Mutations in a minibinder designed against a DUF1330 protein

The target was a DUF1330 domain-containing protein from Gammaproteobacteria.

Target sequence: MAAYLLAVCEVTNRTEELKEYQVKSAELIAKYGGKYVIRGPSAENIEGDGLQGKFVVLSKWQSIDDVHAFVNGDEYQNNVKHLRDGTGNYHIAIYEGA

Starting minibinder sequence: SKKEEEIYDALEELAKELLKEKFPEEFENEIDALSAALAAIVMDFDNPEEFAVSFFREHPSRKWSEESIEIMAEIVSELLEKLKELQ

This is the structural model for those sequences.
Amino acid sequence: MAAYLLAVCEVTNRTEELKEYQVKSAELIAKYGGKYVIRGPSAENIEGDGLQGKFVVLSKWQSIDDVHAFVNGDEYQNNVKHLRDGTGNYHIAIYEGA
Amino acid sequence: SKKEEEIYDALEELAKELLKEKFPEEFENEIDALSAALAAIVMDFDNPEEFAVSFFREHPSRKWSEESIEIMAEIVSELLEKLKELQ
Repeated sequence: MAAYLLAVCEVTNRTEELKEYQVKSAELIAKYGGKYVIRGPSAENIEGDGLQGKFVVLSKWQSIDDVHAFVNGDEYQNNVKHLRDGTGNYHIAIYEGA
Repeated sequence: SKKEEEIYDALEELAKELLKEKFPEEFENEIDALSAALAAIVMDFDNPEEFAVSFFREHPSRKWSEESIEIMAEIVSELLEKLKELQ
């Protein structure tokens, strides 16, 4: 069953480390089998302002196990995740199906 | 204006082609990861060639020869030219 990793990102402090995070996370996501589907702000907001000024990163994966291998793995958790510390507010979830 | 994800996809496609050309048979299991990294370097950095050299020299998973690092910087230069065409 396909899985999806969704991140809703509000960047409040754009650091050089955040730029490193973006490169290293893109490499790891691809290494673990993820494919980006959406990367950017909304094209337009239809209702509410909850996504105003935020951007979405959505990746598609062959299985939820592949997402877990990336998200919970040592490479991401120990070497990459900290590069975005203090840079913004992030809401991240895993979805399955459709 | 072009969607940012469409630009990433075009840069990744070109990176895959250049990696296969410059390093035949060397990166079959890594080509997607390397292409993603190269595209992100070009999109996110003011001096992408300089960052690419540092990134591959200090890469945690693979030891890159200086010759291979120079080739990666050349690939970044070609991706920069492609980016100018897409913008």

All structures and outcomes described here were computational predictions about the interface, and none was measured in a laboratory.

Round 1 put glutamate in place of both Ala37 and Phe45 of the binder and was expected to reduce affinity greatly relative to the starting design. Ala37, in helix 2, had rested against target Glu27, while Phe45, in the following loop, had covered target Lys19 and Val23. The variant could not be placed reliably on the target. Repulsion from Glu27 and the loss of nonpolar contact with Val23 were both plausible causes.

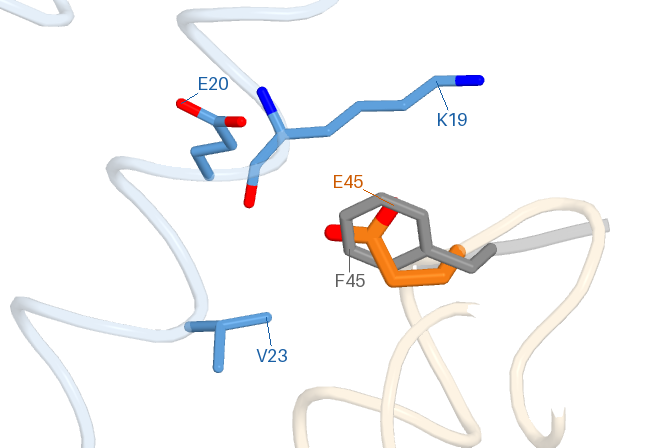
Glutamate in place of Phe45 on the earlier pose, with the old side chain gray, the new one orange and target Lys19, Glu20 and Val23 blue. These views use one predicted model apiece and draw its polar contacts as dashes; only those that persist from model to model count as bonds in the text.

In round 2, valine in place of Ile41 and tyrosine in place of His59 gave a large predicted loss. Ile41 of helix 2 had touched target Val23, and the loop residue His59 had formed a hydrogen bond with target Glu27. No dependable binding mode remained, perhaps because valine reached less far or because the longer tyrosine could not reproduce that bond.

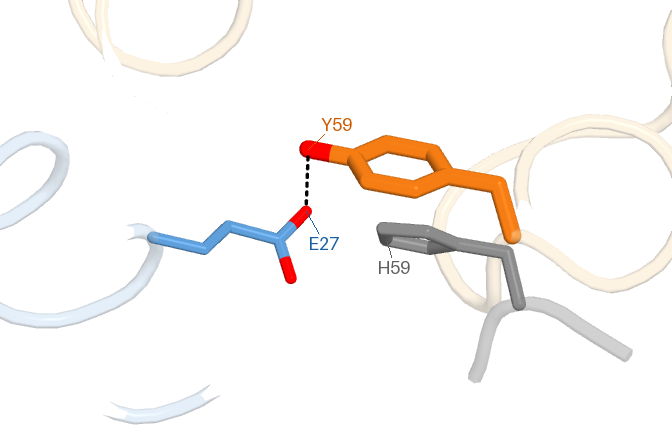
Tyrosine in place of His59, shown with target Glu27.

Round 3 combined alanine in place of Asp44 with arginine in place of Phe45 and was predicted to be strongly deleterious. Asp44, at the end of helix 2, had lain against target Gln22, next to the Phe45 contacts with Lys19 and Val23. The binder's position became uncertain. Arginine probably suited neither the positive lysine nor the nonpolar valine, although its effect could not be separated from that of alanine.

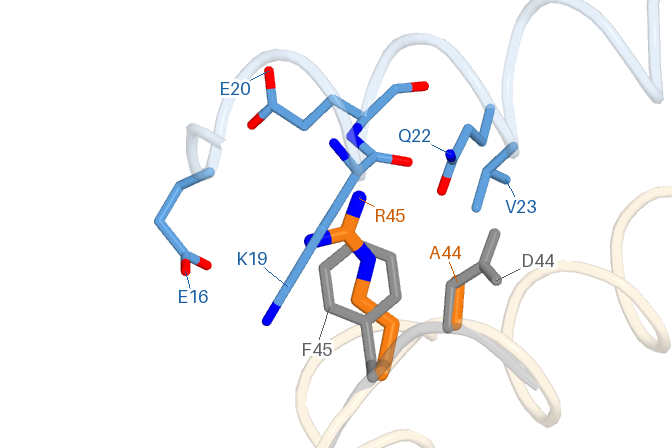
Alanine and arginine in place of Asp44 and Phe45 on the earlier pose, with target Glu16, Lys19, Glu20, Gln22 and Val23.

Round 4 placed leucine in place of Glu5, in helix 1, and was expected to enhance affinity. The glutamate had contacted target Tyr36 and formed a salt bridge with Arg39, whereas leucine lay against Val37 on the same strand. Binder Tyr8 also shifted from target Arg39 to Tyr36. Nonpolar packing on this strand appeared to be worth more than the lost charge pair, and the variant became the best design so far.

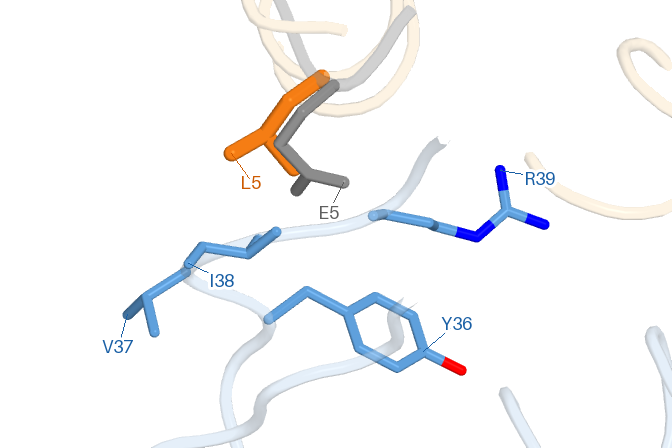
Leucine in place of Glu5, with target Tyr36, Val37, Ile38 and Arg39.

Serine in place of Asp44, in round 5, was expected to hurt considerably. In the Leu5 design, Asp44 had both touched target Gln22 and formed a salt bridge with Arg39. No convincing complex emerged with serine, possibly because this design depended on that bridge after losing the one from Glu5.

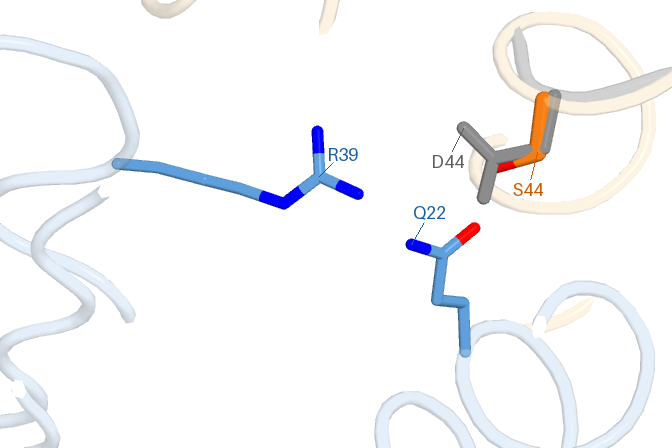
Serine in place of Asp44 on the earlier pose, with target Gln22 and Arg39.

Round 6 introduced tyrosine in place of Ala33 and glutamate in place of Phe45, for a large predicted loss. Ala33 of helix 2 had fitted against target Glu27 and Lys31, and Phe45 had met Lys19 and Val23 on the same target helix. The variant had no reliable placement. Tyrosine may have crowded one end of this contact while glutamate removed nonpolar surface from the other.

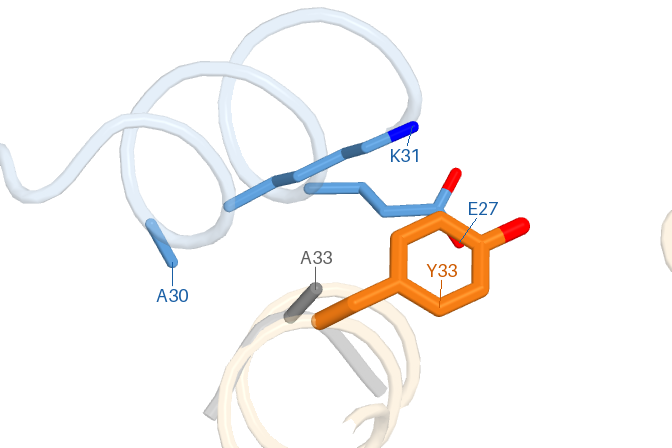
Tyrosine in place of Ala33 on the earlier pose, with target Glu27, Ala30 and Lys31.

In round 7, leucine in place of Ala37 and arginine in place of Ile41 were expected to reduce affinity sharply. The original residues had met target Glu27 and Val23, respectively, and the new complex was too uncertain to interpret. Either extra bulk between closely spaced helices or a charge facing valine could have been responsible.

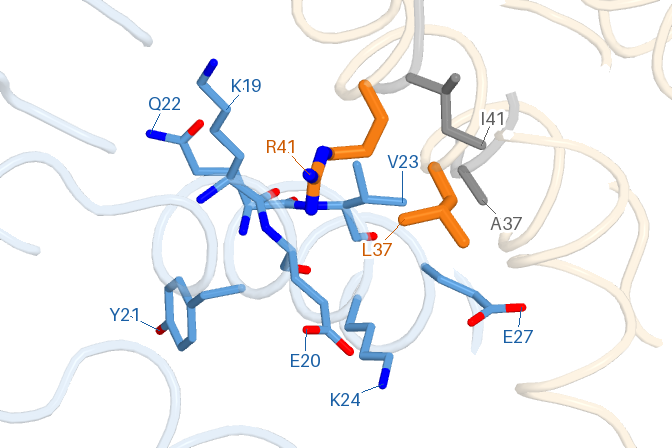
Leucine and arginine in place of Ala37 and Ile41 on the earlier pose, with target Lys19 through Lys24 and Glu27.

Round 8 tested glutamate in place of Ala33 with lysine in place of Ser61, and the pair was predicted to be deleterious. Ala33 had sat against target Glu27 and Lys31, and the loop residue Ser61 had grazed Lys31 and Glu75. The binder adopted a different orientation, in which Glu33 only brushed target Arg14 and Lys61 found no consistent partner. The move suggested that the original arrangement accommodated one or both new side chains poorly.

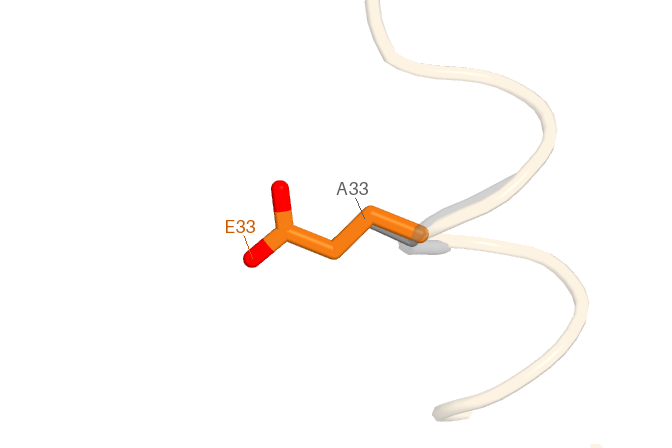
Glutamate in place of Ala33, with the old binder superposed on the new pose and no target residue near enough to draw.

Round 9 put phenylalanine in place of Tyr8 and tyrosine in place of Phe51, giving a large predicted gain. Position 8 kept its contact with target Tyr36. In helix 3, Phe51 had touched only target Val23 in the preceding best design, whereas Tyr51 reached Glu20 as well. Both mutations preserved an aromatic ring, and a hydroxyl may have been better suited near Glu20 than near Tyr36, although no new hydrogen bond was seen. Their contributions were not separated, and both were carried forward.

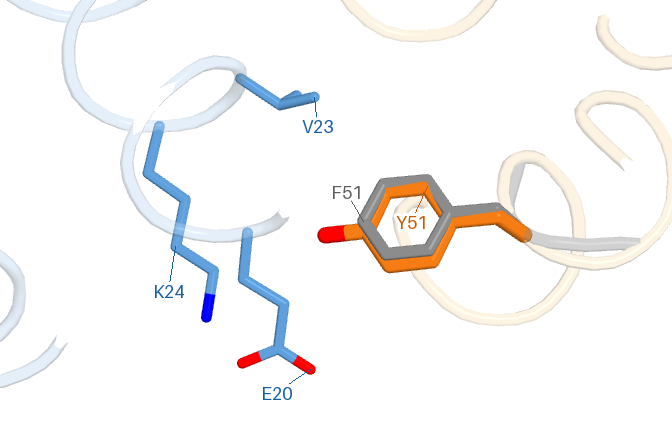
Tyrosine in place of Phe51, with target Glu20, Val23 and Lys24.

Phenylalanine in place of Ala33 and tyrosine in place of Phe45, in round 10, were expected to hurt greatly. Ala33 had adjoined target Glu27 and Lys31, and Phe45 had spanned Lys19, Glu20 and Val23. The variant lacked a well-defined binding mode. A ring at position 33 was the larger steric change, but the added hydroxyl at position 45 could also have contributed.

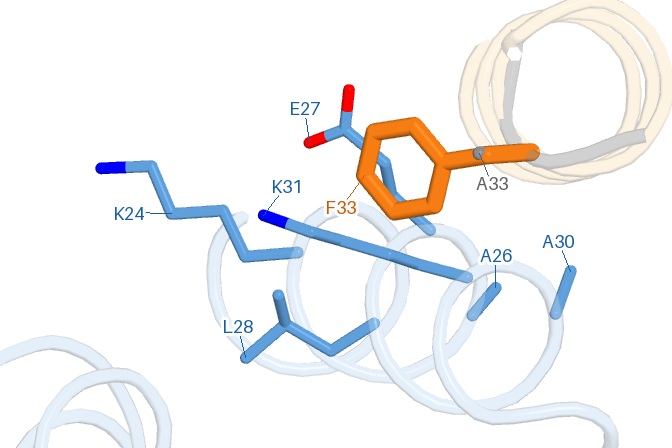
Phenylalanine in place of Ala33 on the earlier pose, with target residues including Glu27, Ala30 and Lys31.

Round 11 paired serine in place of Asp44 with glutamate in place of Ser61 and was predicted to be beneficial. Ser44 formed a hydrogen bond with target Gln22, which Asp44 had simply rested against. Ser61 had lacked a stable partner, but Glu61 made a salt bridge with target Lys31, despite lying near the negative Glu75. The contrast with round 5 may have arisen because Asp44 no longer had a bridge to Arg39 to lose, or because Glu61 compensated for the serine. Both mutations entered the best design so far.

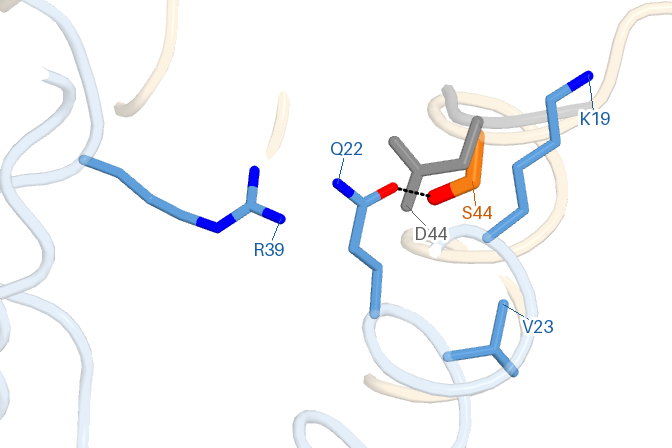
Serine in place of Asp44, with target Lys19, Gln22, Val23 and Arg39.

In round 12, tryptophan in place of Ala33 and tyrosine in place of Ala37 produced a large predicted loss. Both alanines had contacted target Glu27, with Ala33 also meeting Lys31. No credible arrangement was found for the variant, probably because two large rings could not occupy space that had held methyl groups.

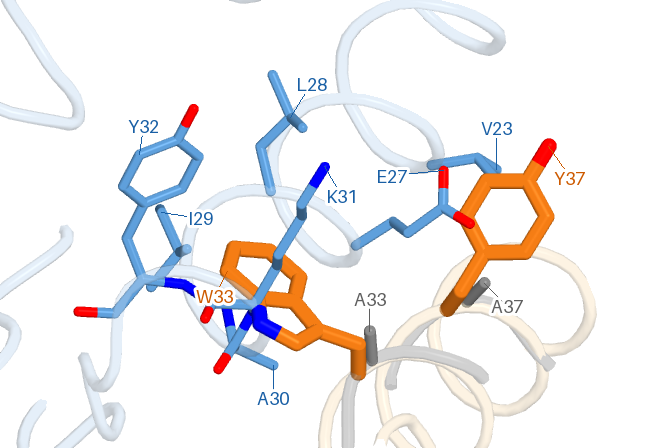
Tryptophan and tyrosine in place of Ala33 and Ala37 on the earlier pose, with target Val23 and Glu27 through Tyr32.

Round 13, with isoleucine in place of Phe8, was predicted to be roughly neutral. The ring had lain against target Tyr36 and Arg39, while isoleucine only skimmed Arg39. Binder Leu5 meanwhile exchanged its contact with target Tyr36 for one with Ile38, suggesting that helix 1 could pack on this strand in more than one way. Phe8 was retained.

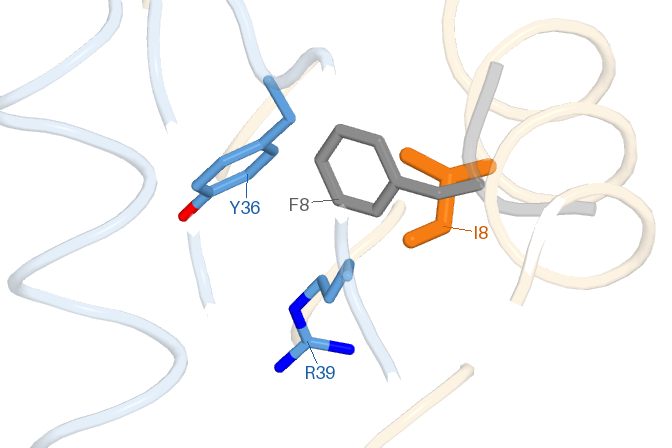
Isoleucine in place of Phe8, with target Tyr36 and Arg39.

Lysine in place of Ala33, the only mutation in round 14, was expected to reduce affinity severely. The fit against target Glu27 and Lys31 gave way to an unresolved complex, even though lysine might in principle have paired with Glu27. This round isolated position 33. Since acidic and aromatic replacements had also accompanied losses, size seemed a likelier common cause than charge.

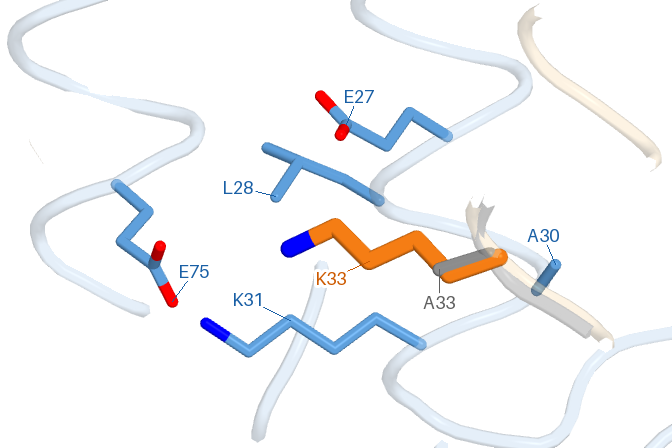
Lysine in place of Ala33 on the earlier pose, with target Glu27, Leu28, Ala30, Lys31 and Glu75.

Round 15 put arginine in place of Lys16, in helix 1, and left predicted affinity essentially unchanged. Lys16 had been close to the similarly charged target Lys35, whereas arginine made no persistent contact. That repulsion had apparently cost little, and the mutation was not kept.

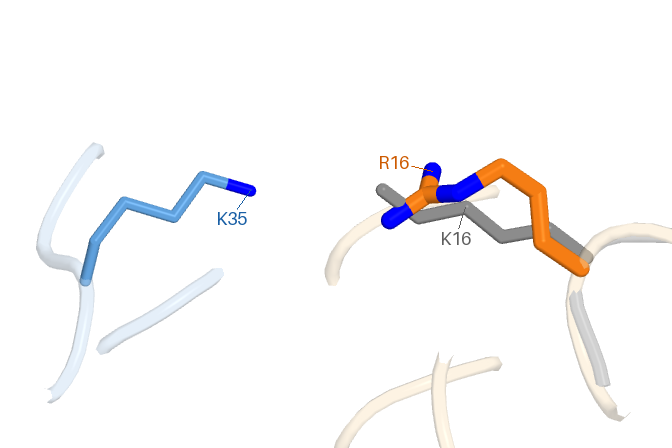
Arginine in place of Lys16, with target Lys35.

In round 16, aspartate in place of Ala33 and phenylalanine in place of Ile41 were predicted to be highly deleterious. Ala33 had faced target Glu27 and Lys31, and Ile41 had faced Val23, but the variant could not be positioned with any certainty. Aspartate may have crowded or repelled Glu27, and the rigid ring may have fitted poorly against Val23.

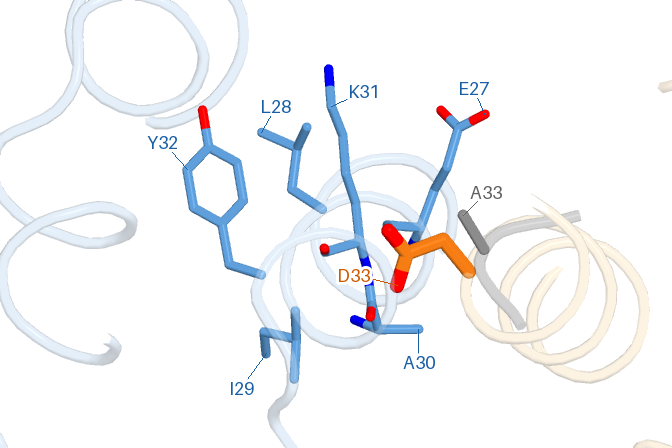
Aspartate in place of Ala33 on the earlier pose, with target Glu27 through Tyr32.

Round 17 introduced alanine in place of Glu12 and leucine in place of Phe45 and was expected to hurt substantially. Glu12 of helix 1 had made only marginal contact with target Lys35, whereas Phe45 had covered Lys19, Glu20 and Val23. No trustworthy complex was obtained. The earlier contacts made loss of the ring the likelier cause, though neither mutation was tested alone.

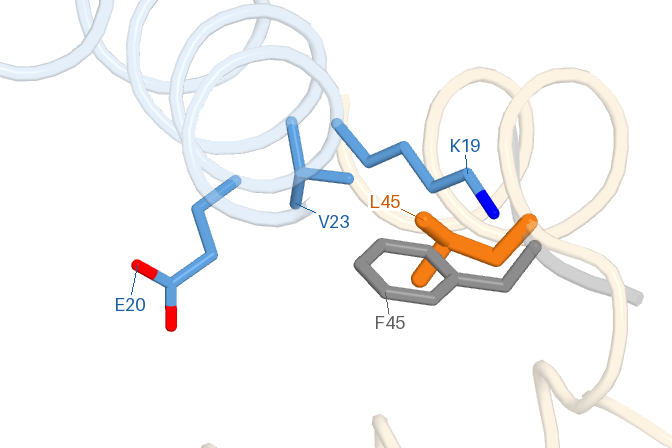
Leucine in place of Phe45 on the earlier pose, with target Lys19, Glu20 and Val23.

Round 18 placed asparagine in place of Glu4 and arginine in place of Lys20, both in helix 1, and was expected to help. Position 4 stayed against target Arg39 but exchanged a salt bridge for a hydrogen bond. Neither residue at binder position 20 engaged the target consistently. These contacts did not readily explain the gain. Both mutations were carried forward.

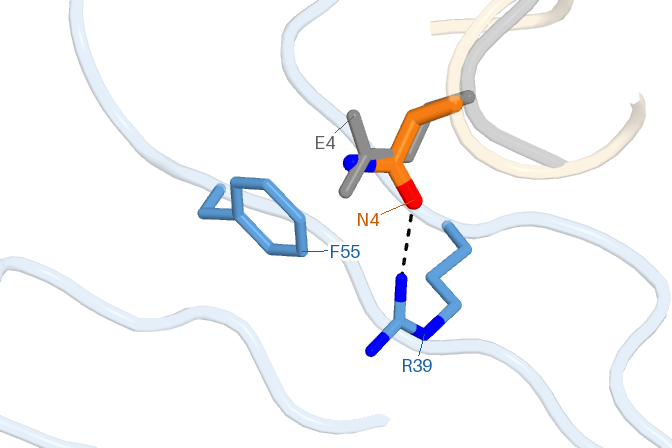
Asparagine in place of Glu4, with target Arg39 and Phe55.

Methionine in place of Ile41, in round 19, was predicted to be about neutral. It preserved the contact with target Val23, while binder Ala36 newly met target Ala26 and binder Ser44 reached target Lys19. A flexible nonpolar side chain seemed an adequate substitute, but the added contacts brought no clear advantage, and Ile41 was retained.

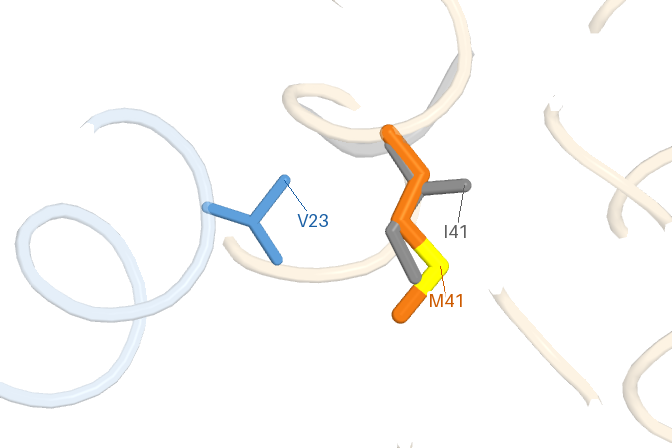
Methionine in place of Ile41, with target Val23.

The best design overall came from round 18 and carried Asn4, Leu5, Phe8, Arg20, Ser44, Tyr51 and Glu61. It represented a large predicted gain over the start, and its interface was modelled with confidence.

Final sequence: SKKNLEIFDALEELAKELLREKFPEEFENEIDALSAALAAIVMSFDNPEEYAVSFFREHPERKWSEESIEIMAEIVSELLEKLKELQ

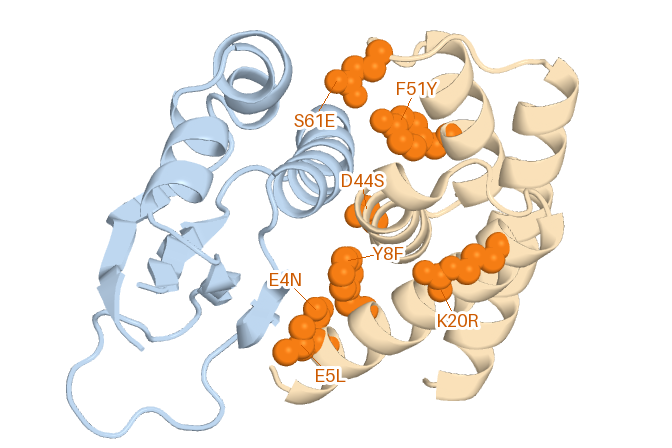
The final complex, with the target pale blue, the binder pale orange and side chains that differ from the start as orange spheres.

Taken together, the predictions favored a binder that fitted closely along the target helix from Lys19 to Lys31. This meant small alanines at binder positions 33 and 37, facing target Glu27, and a largely nonpolar cluster of Ala40, Ile41, Phe45, Tyr51 and Phe55 around target Val23. Position 41 accepted isoleucine or methionine, while phenylalanine remained preferred at position 45. The favored polar contacts were hydrogen bonds from Ser44 to target Gln22 and from His59 to target Glu27, and a salt bridge from Glu61 to target Lys31. On the target strand from Tyr36 to Arg39, the predictions favored leucine at binder position 5 and a nonpolar residue at position 8, with Asn4 hydrogen bonding to Arg39.

The predictions argued most directly against a larger or charged residue at position 33. They also disfavored enlarging Ala37, replacing Phe45 or His59, and putting valine, arginine or phenylalanine at position 41, although those mutations were tested only in pairs. Salt bridges were not favored uniformly, and the differing outcomes with Ser44 suggested that each polar mutation had to be judged together with the rest of the design.